Scientist: The target is the PH domain of human MCF2L2, a probable guanine nucleotide exchange factor: DIGKLGKLLLHGPFSVWTIHKDRYKMKDLIRFKPSQRQIYLFERGIVFCKIRMEPGDQGLSPHYSFKKTMKLMTLSIRQLGRGSHRKFEIASRNGLEKYILQAASKEIRDCWFSEISKLLM

The starting binder is a nanobody: EVQLVESGGGLVQPGGSLRLSCAASGFTFANYNFSWVRQAPGKGLEWVADIDPGFGETYYVDSVKGRFTISRDNAKKSLYLQMNSLRAEDTAVYYCARHLYWRRGSLPFDHRGQGTLVTVSS

Predicted structure:
Amino acid sequence: DIGKLGKLLLHGPFSVWTIHKDRYKMKDLIRFKPSQRQIYLFERGIVFCKIRMEPGDQGLSPHYSFKKTMKLMTLSIRQLGRGSHRKFEIASRNGLEKYILQAASKEIRDCWFSEISKLLM
Amino acid sequence: EVQLVESGGGLVQPGGSLRLSCAASGFTFANYNFSWVRQAPGKGLEWVADIDPGFGETYYVDSVKGRFTISRDNAKKSLYLQMNSLRAEDTAVYYCARHLYWRRGSLPFDHRGQGTLVTVSS
Repeated sequence: DIGKLGKLLLHGPFSVWTIHKDRYKMKDLIRFKPSQRQIYLFERGIVFCKIRMEPGDQGLSPHYSFKKTMKLMTLSIRQLGRGSHRKFEIASRNGLEKYILQAASKEIRDCWFSEISKLLM
Repeated sequence: EVQLVESGGGLVQPGGSLRLSCAASGFTFANYNFSWVRQAPGKGLEWVADIDPGFGETYYVDSVKGRFTISRDNAKKSLYLQMNSLRAEDTAVYYCARHLYWRRGSLPFDHRGQGTLVTVSS
């Protein structure tokens, strides 16, 4: 039901770590391989799509498939500490789902953090 | 090296049509978003249309909705803009732009071509 999330505001690729309670401290992120996601920010939600490289006419081509949707009203966002300038955290209100998203650059991270923060106000 | 080469511009009368092409090389075409942006004489850059690599969704500035169609052919590494019902206000240099991230209302692109001139005049 992507059509019920409002206008599309941003999209692009991220590396994403799934965080469980206190097992994934910042140092532990170096040890765990992130998942690659194409993420779409709508006015009322965030859509995560898997990126899989599949054979195509010119070698490997990306294939996107739906993974999940998080409604903005049900989440919070947080900047991370020193050394994490391309990353930010999204967490569900109940604390059961936490994700660290890494953008390609600090500028992109700042843009997305700012836009999501505005939507959550 | 990344190259984007636009073609298909020219002189056309109001109400006419043109089809712009953009040939890409030096990178994996299918991984990127593409936009057409334009610059009218004496004006800044204006975003015109975008096509994403994931869902294949297209997005347009309001002034061209219903008249312009963006499309891509990943096999030919080419981007297109079909422009119908052209108006004098569409006169501009049109650029093909590549970007990994897309933002509504602005364009943080990392490469663009040299452009192709479209002149709409009687």

How does it sit?

Colleague: These structures and binding outcomes are all computed, with no measurements behind them. Numbering runs sequentially along each chain. The binder's CDR3 lays W102 and R104 along target residues K7 to H11, with backbone hydrogen bonds. Binder Y101 lies against target G12 to F14, A104, I108 and W112, while binder R103 forms a salt bridge with target E115. In CDR2, F55 rests on target Y40 and C49.

Scientist: Does N31D hurt the nanobody's binding?

Colleague: No, predicted binding is essentially unchanged, so the starting design remains the baseline, the best so far against which each mutant is judged. N31 in CDR1 touches target P62. The mutant cannot be placed reliably, so contacts don't explain the result.

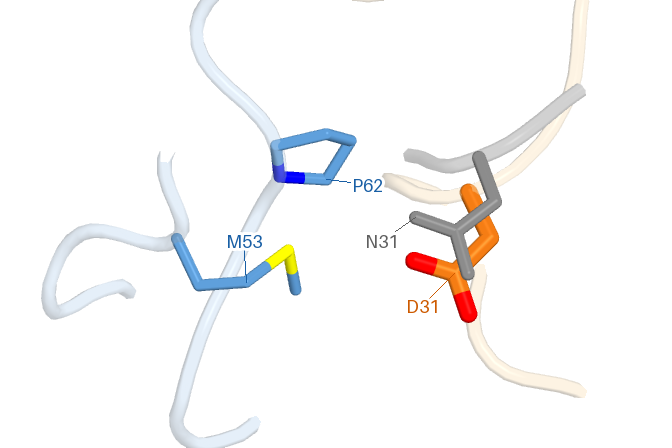
Binder N31D near target M53 and P62, with the old side chain gray, the new one orange and target residues blue. Here and below, any dashes link polar atoms that lie close in one sampled model; the text follows the consensus of the predictions, so the two can differ.

Scientist: Is the effect of N33S on affinity positive, negative, or null?

Colleague: Positive, as predicted affinity goes, and it becomes the baseline. N33 in CDR1 presses on target H11, whereas serine only grazes target H11 and Q38. Binder P53 gains contact with Q38, though binder K77 and Y101 lose packing against target Q58 and W112, respectively. The smaller residue may let neighbouring loops settle better.

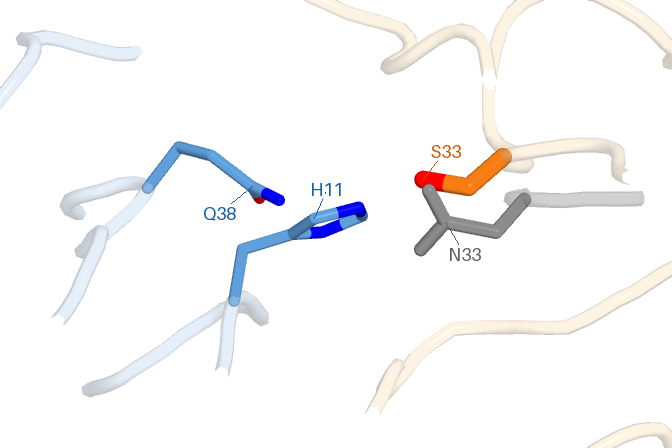
Binder N33S beside target H11 and Q38.

Scientist: Is F55P a neutral change as far as binding goes?

Colleague: No, it's predicted to be highly detrimental. In this baseline, F55 lies against target C49, Y64, S65 and F66. The mutant has no dependable pose, but proline offers less hydrophobic surface and could distort CDR2.

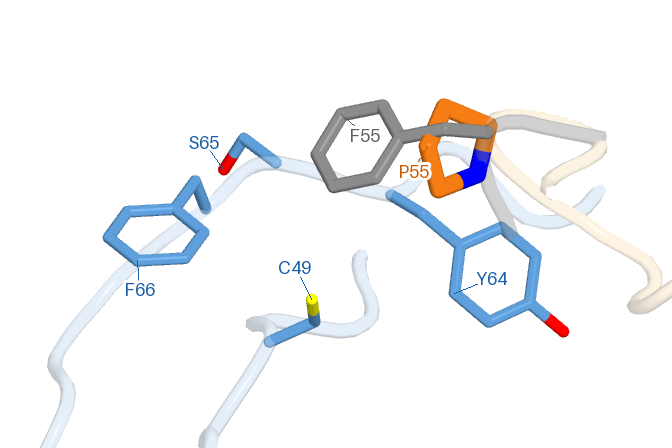
Binder F55P laid onto the baseline pose, with target C49, Y64, S65 and F66.

Scientist: Help me understand how Y101F affects recognition of the target.

Colleague: Modelled recognition suffers. The CDR3 tyrosine hydrogen-bonds to the backbone of target P13 and A104. Phenylalanine lacks the hydroxyl, loses both bonds and lies instead against target L10, I108 and W112. The hydroxyl probably holds the ring in place.

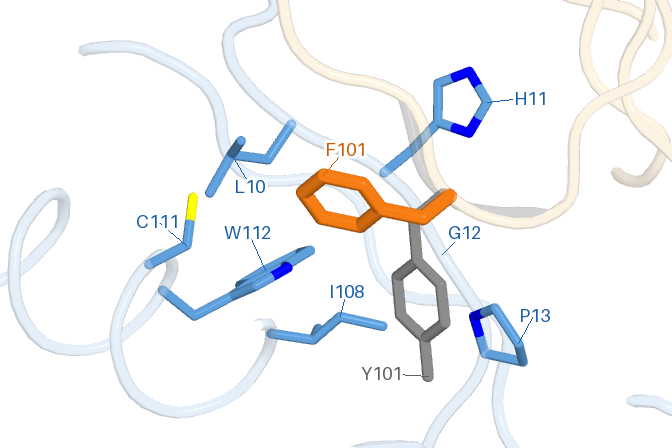
Binder Y101F among target L10, P13, I108 and W112.

Scientist: Explain how W102N changes binding.

Colleague: It severely erodes predicted binding. W102 in CDR3 covers target L8 to H11 and pairs its backbone with H11. No reliable pose emerges with asparagine, which is presumably too small and polar to cover this leucine-rich stretch.

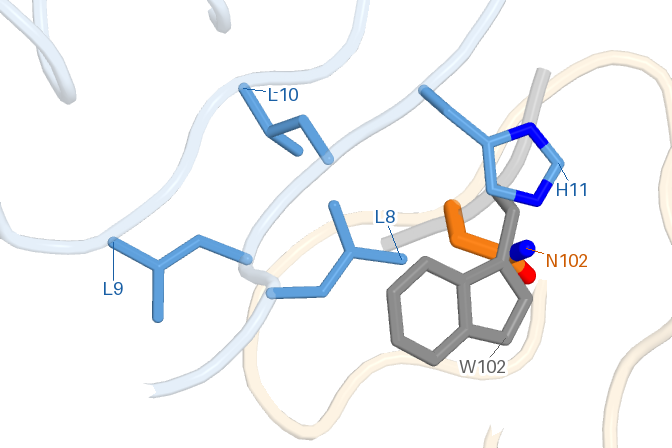
Binder W102N laid onto the baseline pose, with target L8 to H11.

Scientist: Does F55N hurt binding?

Colleague: Yes, predicted binding falls sharply. The ring that meets target C49, Y64, S65 and F66 becomes a small amide, and the mutant's placement is uncertain. Asparagine lacks proline's backbone constraint, so lost hydrophobic packing is a plausible cause common to both.

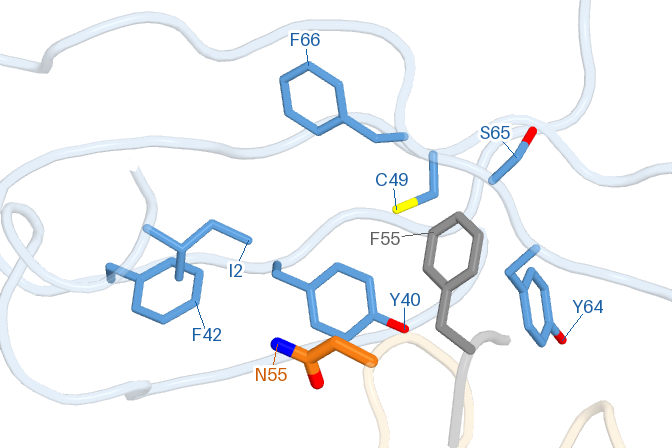
Binder F55N near target Y40, C49, Y64 and F66.

Scientist: Is the effect of D52S positive, negative, or null?

Colleague: Positive for computed affinity, and it joins N33S in the baseline. D52 in CDR2 touches and hydrogen-bonds to target Y40. Serine gives up that bond but touches both Y40 and target H11. Removing a charge that is costly to bury may outweigh the lost bond.

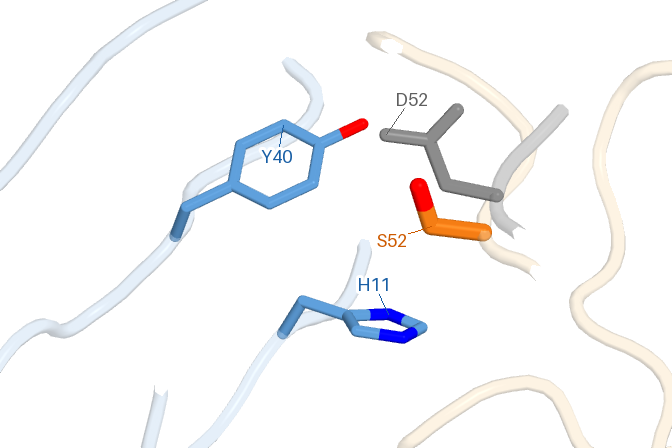
Binder D52S beside target H11 and Y40.

Scientist: Is E57I neutral for binding?

Colleague: Yes, about neutral in the prediction, so the baseline keeps E57. This CDR2 glutamate skims target I2, L8 and F42, and isoleucine sits more firmly on the last two. Meanwhile, the backbone bond to target Y40 passes from binder G54 to P53, which also reaches target H11. Binder D50 loses its bond to H11 and binder S52 its contact with Y40, so gains and losses may cancel.

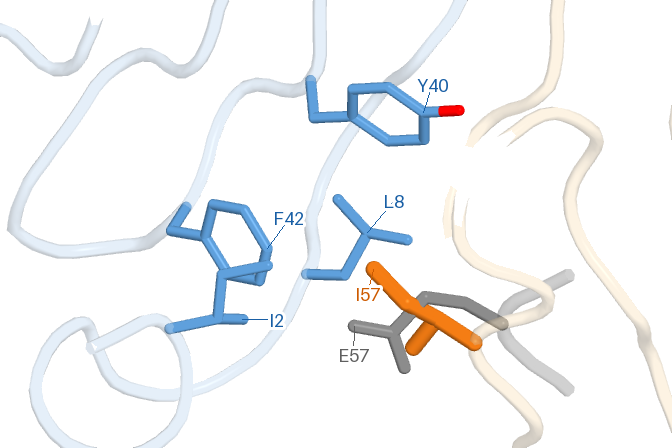
Binder E57I near target I2, L8, Y40 and F42.

Scientist: I wonder what S52Y does to recognition.

Colleague: Predicted recognition suffers greatly. Serine fits against target H11 and Y40, while the tyrosine mutant finds no convincing position. A long aromatic side chain probably overfills that space.

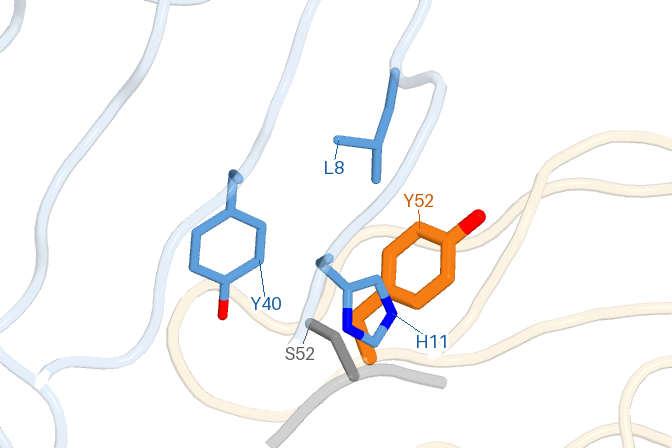
Binder S52Y near target L8, H11 and Y40.

Scientist: Briefly, how does G54I/R104T change binding?

Colleague: It greatly weakens modelled binding. In CDR2, isoleucine touches target Y40, C49 and Y64 but loses glycine's backbone bond to Y40. In CDR3, R104 lies along target K7 and L9 and hydrogen-bonds to the backbone of L8 and L9, whereas threonine merely brushes L9. Either replacement, or both, could be responsible.

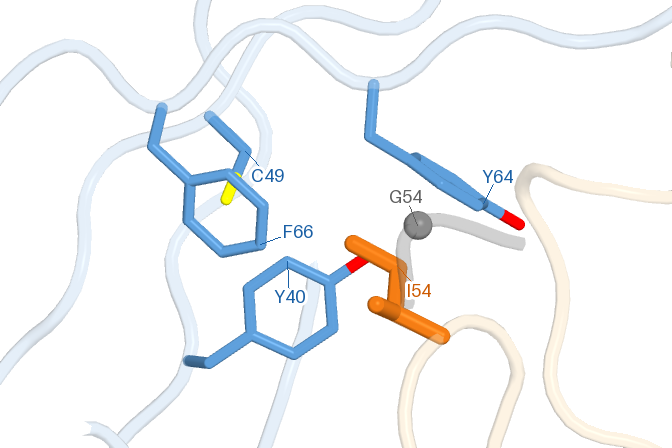
Binder G54I among target Y40, C49, Y64 and F66.

Scientist: Does S33N/W102L hurt binding?

Colleague: Yes, the predicted loss is large. Binder S33 now hydrogen-bonds to target H11, and W102 spans target L8 to H11. The mutant's contacts are uncertain. It both reverses a favorable replacement and removes the tryptophan's broad ring, so the blame can't be apportioned.

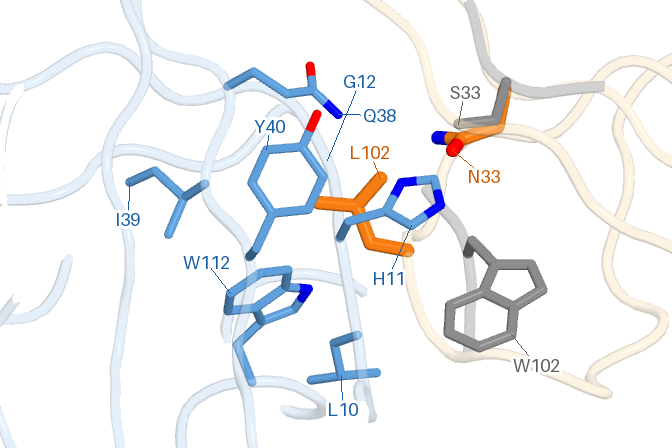
Binder S33N/W102L laid onto the baseline pose, with target L10, H11, Q38 and Y40.

Scientist: Is the effect of S52I/Y59F positive, negative, or null?

Colleague: Positive in the prediction, and both CDR2 replacements enter the baseline. I52 keeps serine's contacts with target H11 and Y40 and adds L8, while F59 touches L8 more lightly than tyrosine does. Binder P53 takes over G54's bond to target Y40, and binder D50 loses its bond to target H11. Isoleucine's added hydrophobic packing may help, but neither replacement appears alone.

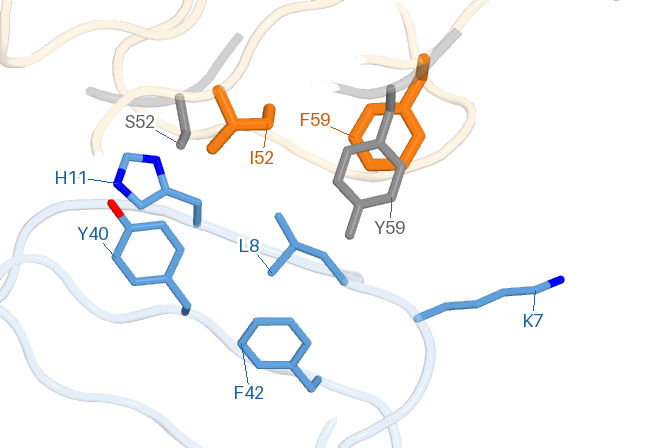
Binder S52I/Y59F near target L8, H11, Y40 and F42.

Scientist: Is W102I a neutral change?

Colleague: No, it's expected to be very damaging. Tryptophan's contacts with target L8 to H11 give way to an uncertain pose. Isoleucine is hydrophobic too, which suggests that this position also needs the size or flatness of the indole ring.

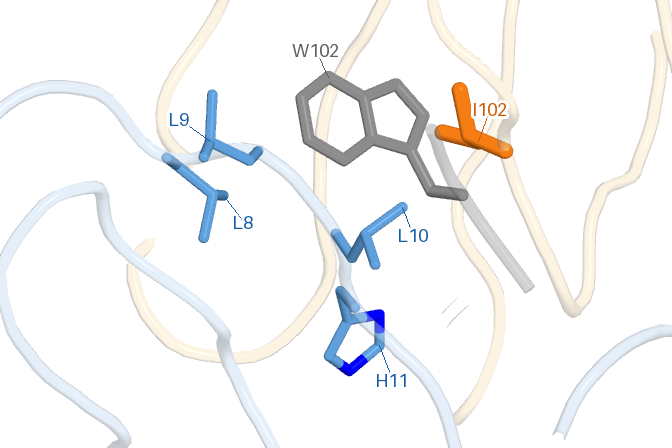
Binder W102I laid onto the baseline pose, with target L8 to H11.

Scientist: How does A30G/Y101F affect recognition?

Colleague: Computed recognition suffers. In CDR1, glycine keeps alanine's backbone bond to target Y64 but loses contact with target P62. F101 again lacks the bonds to target P13 and A104, settling against L10, I108 and C111. Y101F is unfavorable alone, so it may account for this, leaving A30G's share unknown.

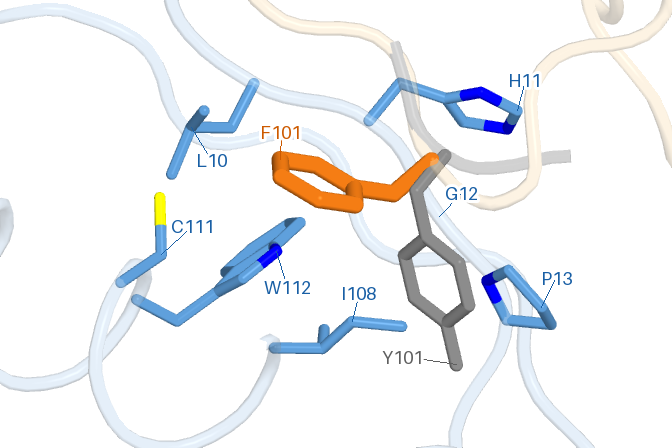
Binder Y101F among target L10, P13, I108 and C111.

Scientist: What does Y101R do to binding?

Colleague: It sharply erodes predicted binding. Tyrosine supplies both ring packing and hydrogen bonds at the site formed by target G12 to F14, A104 and I108. The arginine mutant has no trustworthy pose, and a flexible, charged chain probably suits this largely nonpolar site poorly.

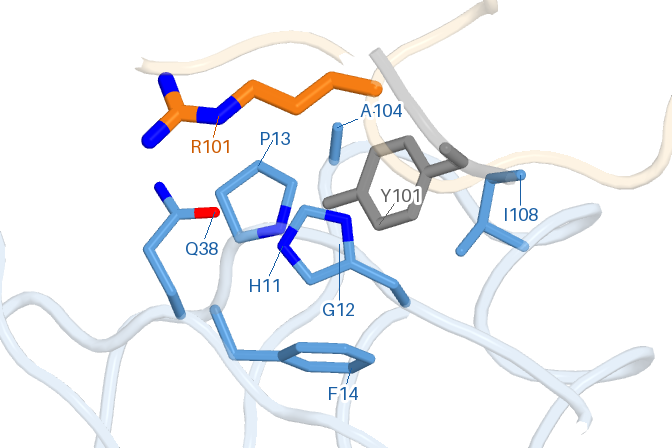
Binder Y101R laid onto the baseline pose, with target P13, F14, A104 and I108.

Scientist: Does R104K hurt binding?

Colleague: No, modelled binding is essentially unchanged, and the baseline keeps arginine. Lysine retains the packing and backbone pairing with target L9. It loses the bond to target L8 and the contact with target K7, but also avoids K7's like charge, which may compensate.

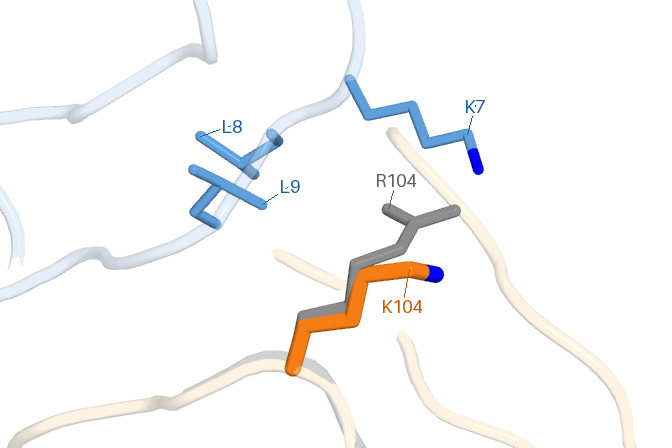
Binder R104K beside target K7, L8 and L9.

Scientist: On the present baseline, is E57I positive, negative, or null?

Colleague: Positive for predicted affinity, and it is carried forward. Glutamate only grazes target L8 and F42, while isoleucine nestles against both, this time with no contacts lost elsewhere. With I52 and F59 present, CDR2 may already be arranged to accept it.

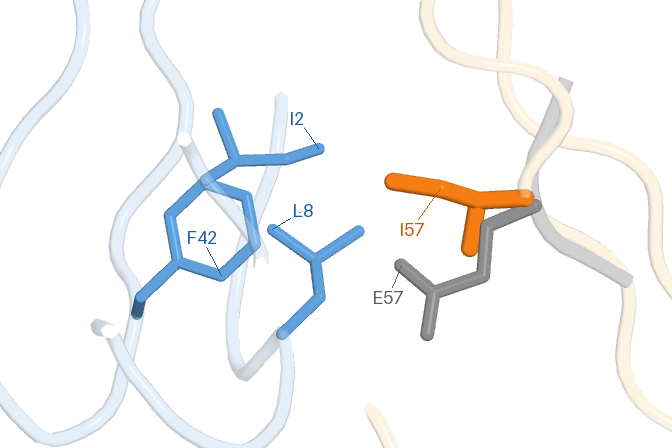
Binder E57I near target I2, L8 and F42.

Scientist: Is F55L neutral as far as binding goes?

Colleague: Yes, it's predicted to be about neutral, so F55 stays. Phenylalanine now contacts target I2, Y40, V47 and C49, and leucine contacts I2, Y40 and F42. Set beside proline and asparagine, this suggests that hydrophobic bulk matters more here than aromaticity.

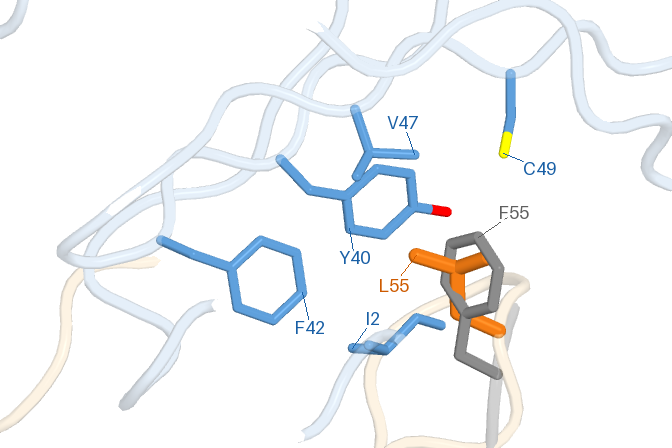
Binder F55L among target I2, Y40, F42, V47 and C49.

Scientist: Which design ranks best overall?

Colleague: The one carrying N33S/D52I/E57I/Y59F, predicted to bind far better than the start: EVQLVESGGGLVQPGGSLRLSCAASGFTFANYSFSWVRQAPGKGLEWVADIIPGFGITFYVDSVKGRFTISRDNAKKSLYLQMNSLRAEDTAVYYCARHLYWRRGSLPFDHRGQGTLVTVSS

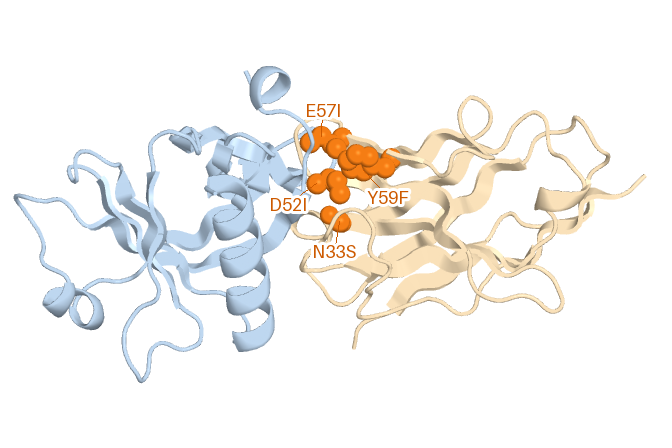
The whole final complex, with the target pale blue, the binder pale orange and side chains that differ from the start as orange spheres.

Scientist: So what does this target want from a binder?

Colleague: In CDR3, the predictions favor tyrosine at 101, bonded to the backbone of target P13 and A104, and tryptophan at 102, spread over target L8 to H11. Arginine or lysine serves at 104, pairing with the backbone of target L9. Binder R103 keeps its salt bridge to target E115, though no mutant tests it.

In CDR2, they favor hydrophobic side chains against target L8, Y40 and F42: isoleucine at 52 together with phenylalanine at 59, isoleucine at 57 once those are present, and phenylalanine or leucine at 55. In CDR1, serine is preferred to asparagine at 33.

They argue against aspartate or tyrosine at binder position 52, proline or asparagine at 55, the G54I/R104T pair, phenylalanine or arginine at 101, and smaller side chains in place of W102.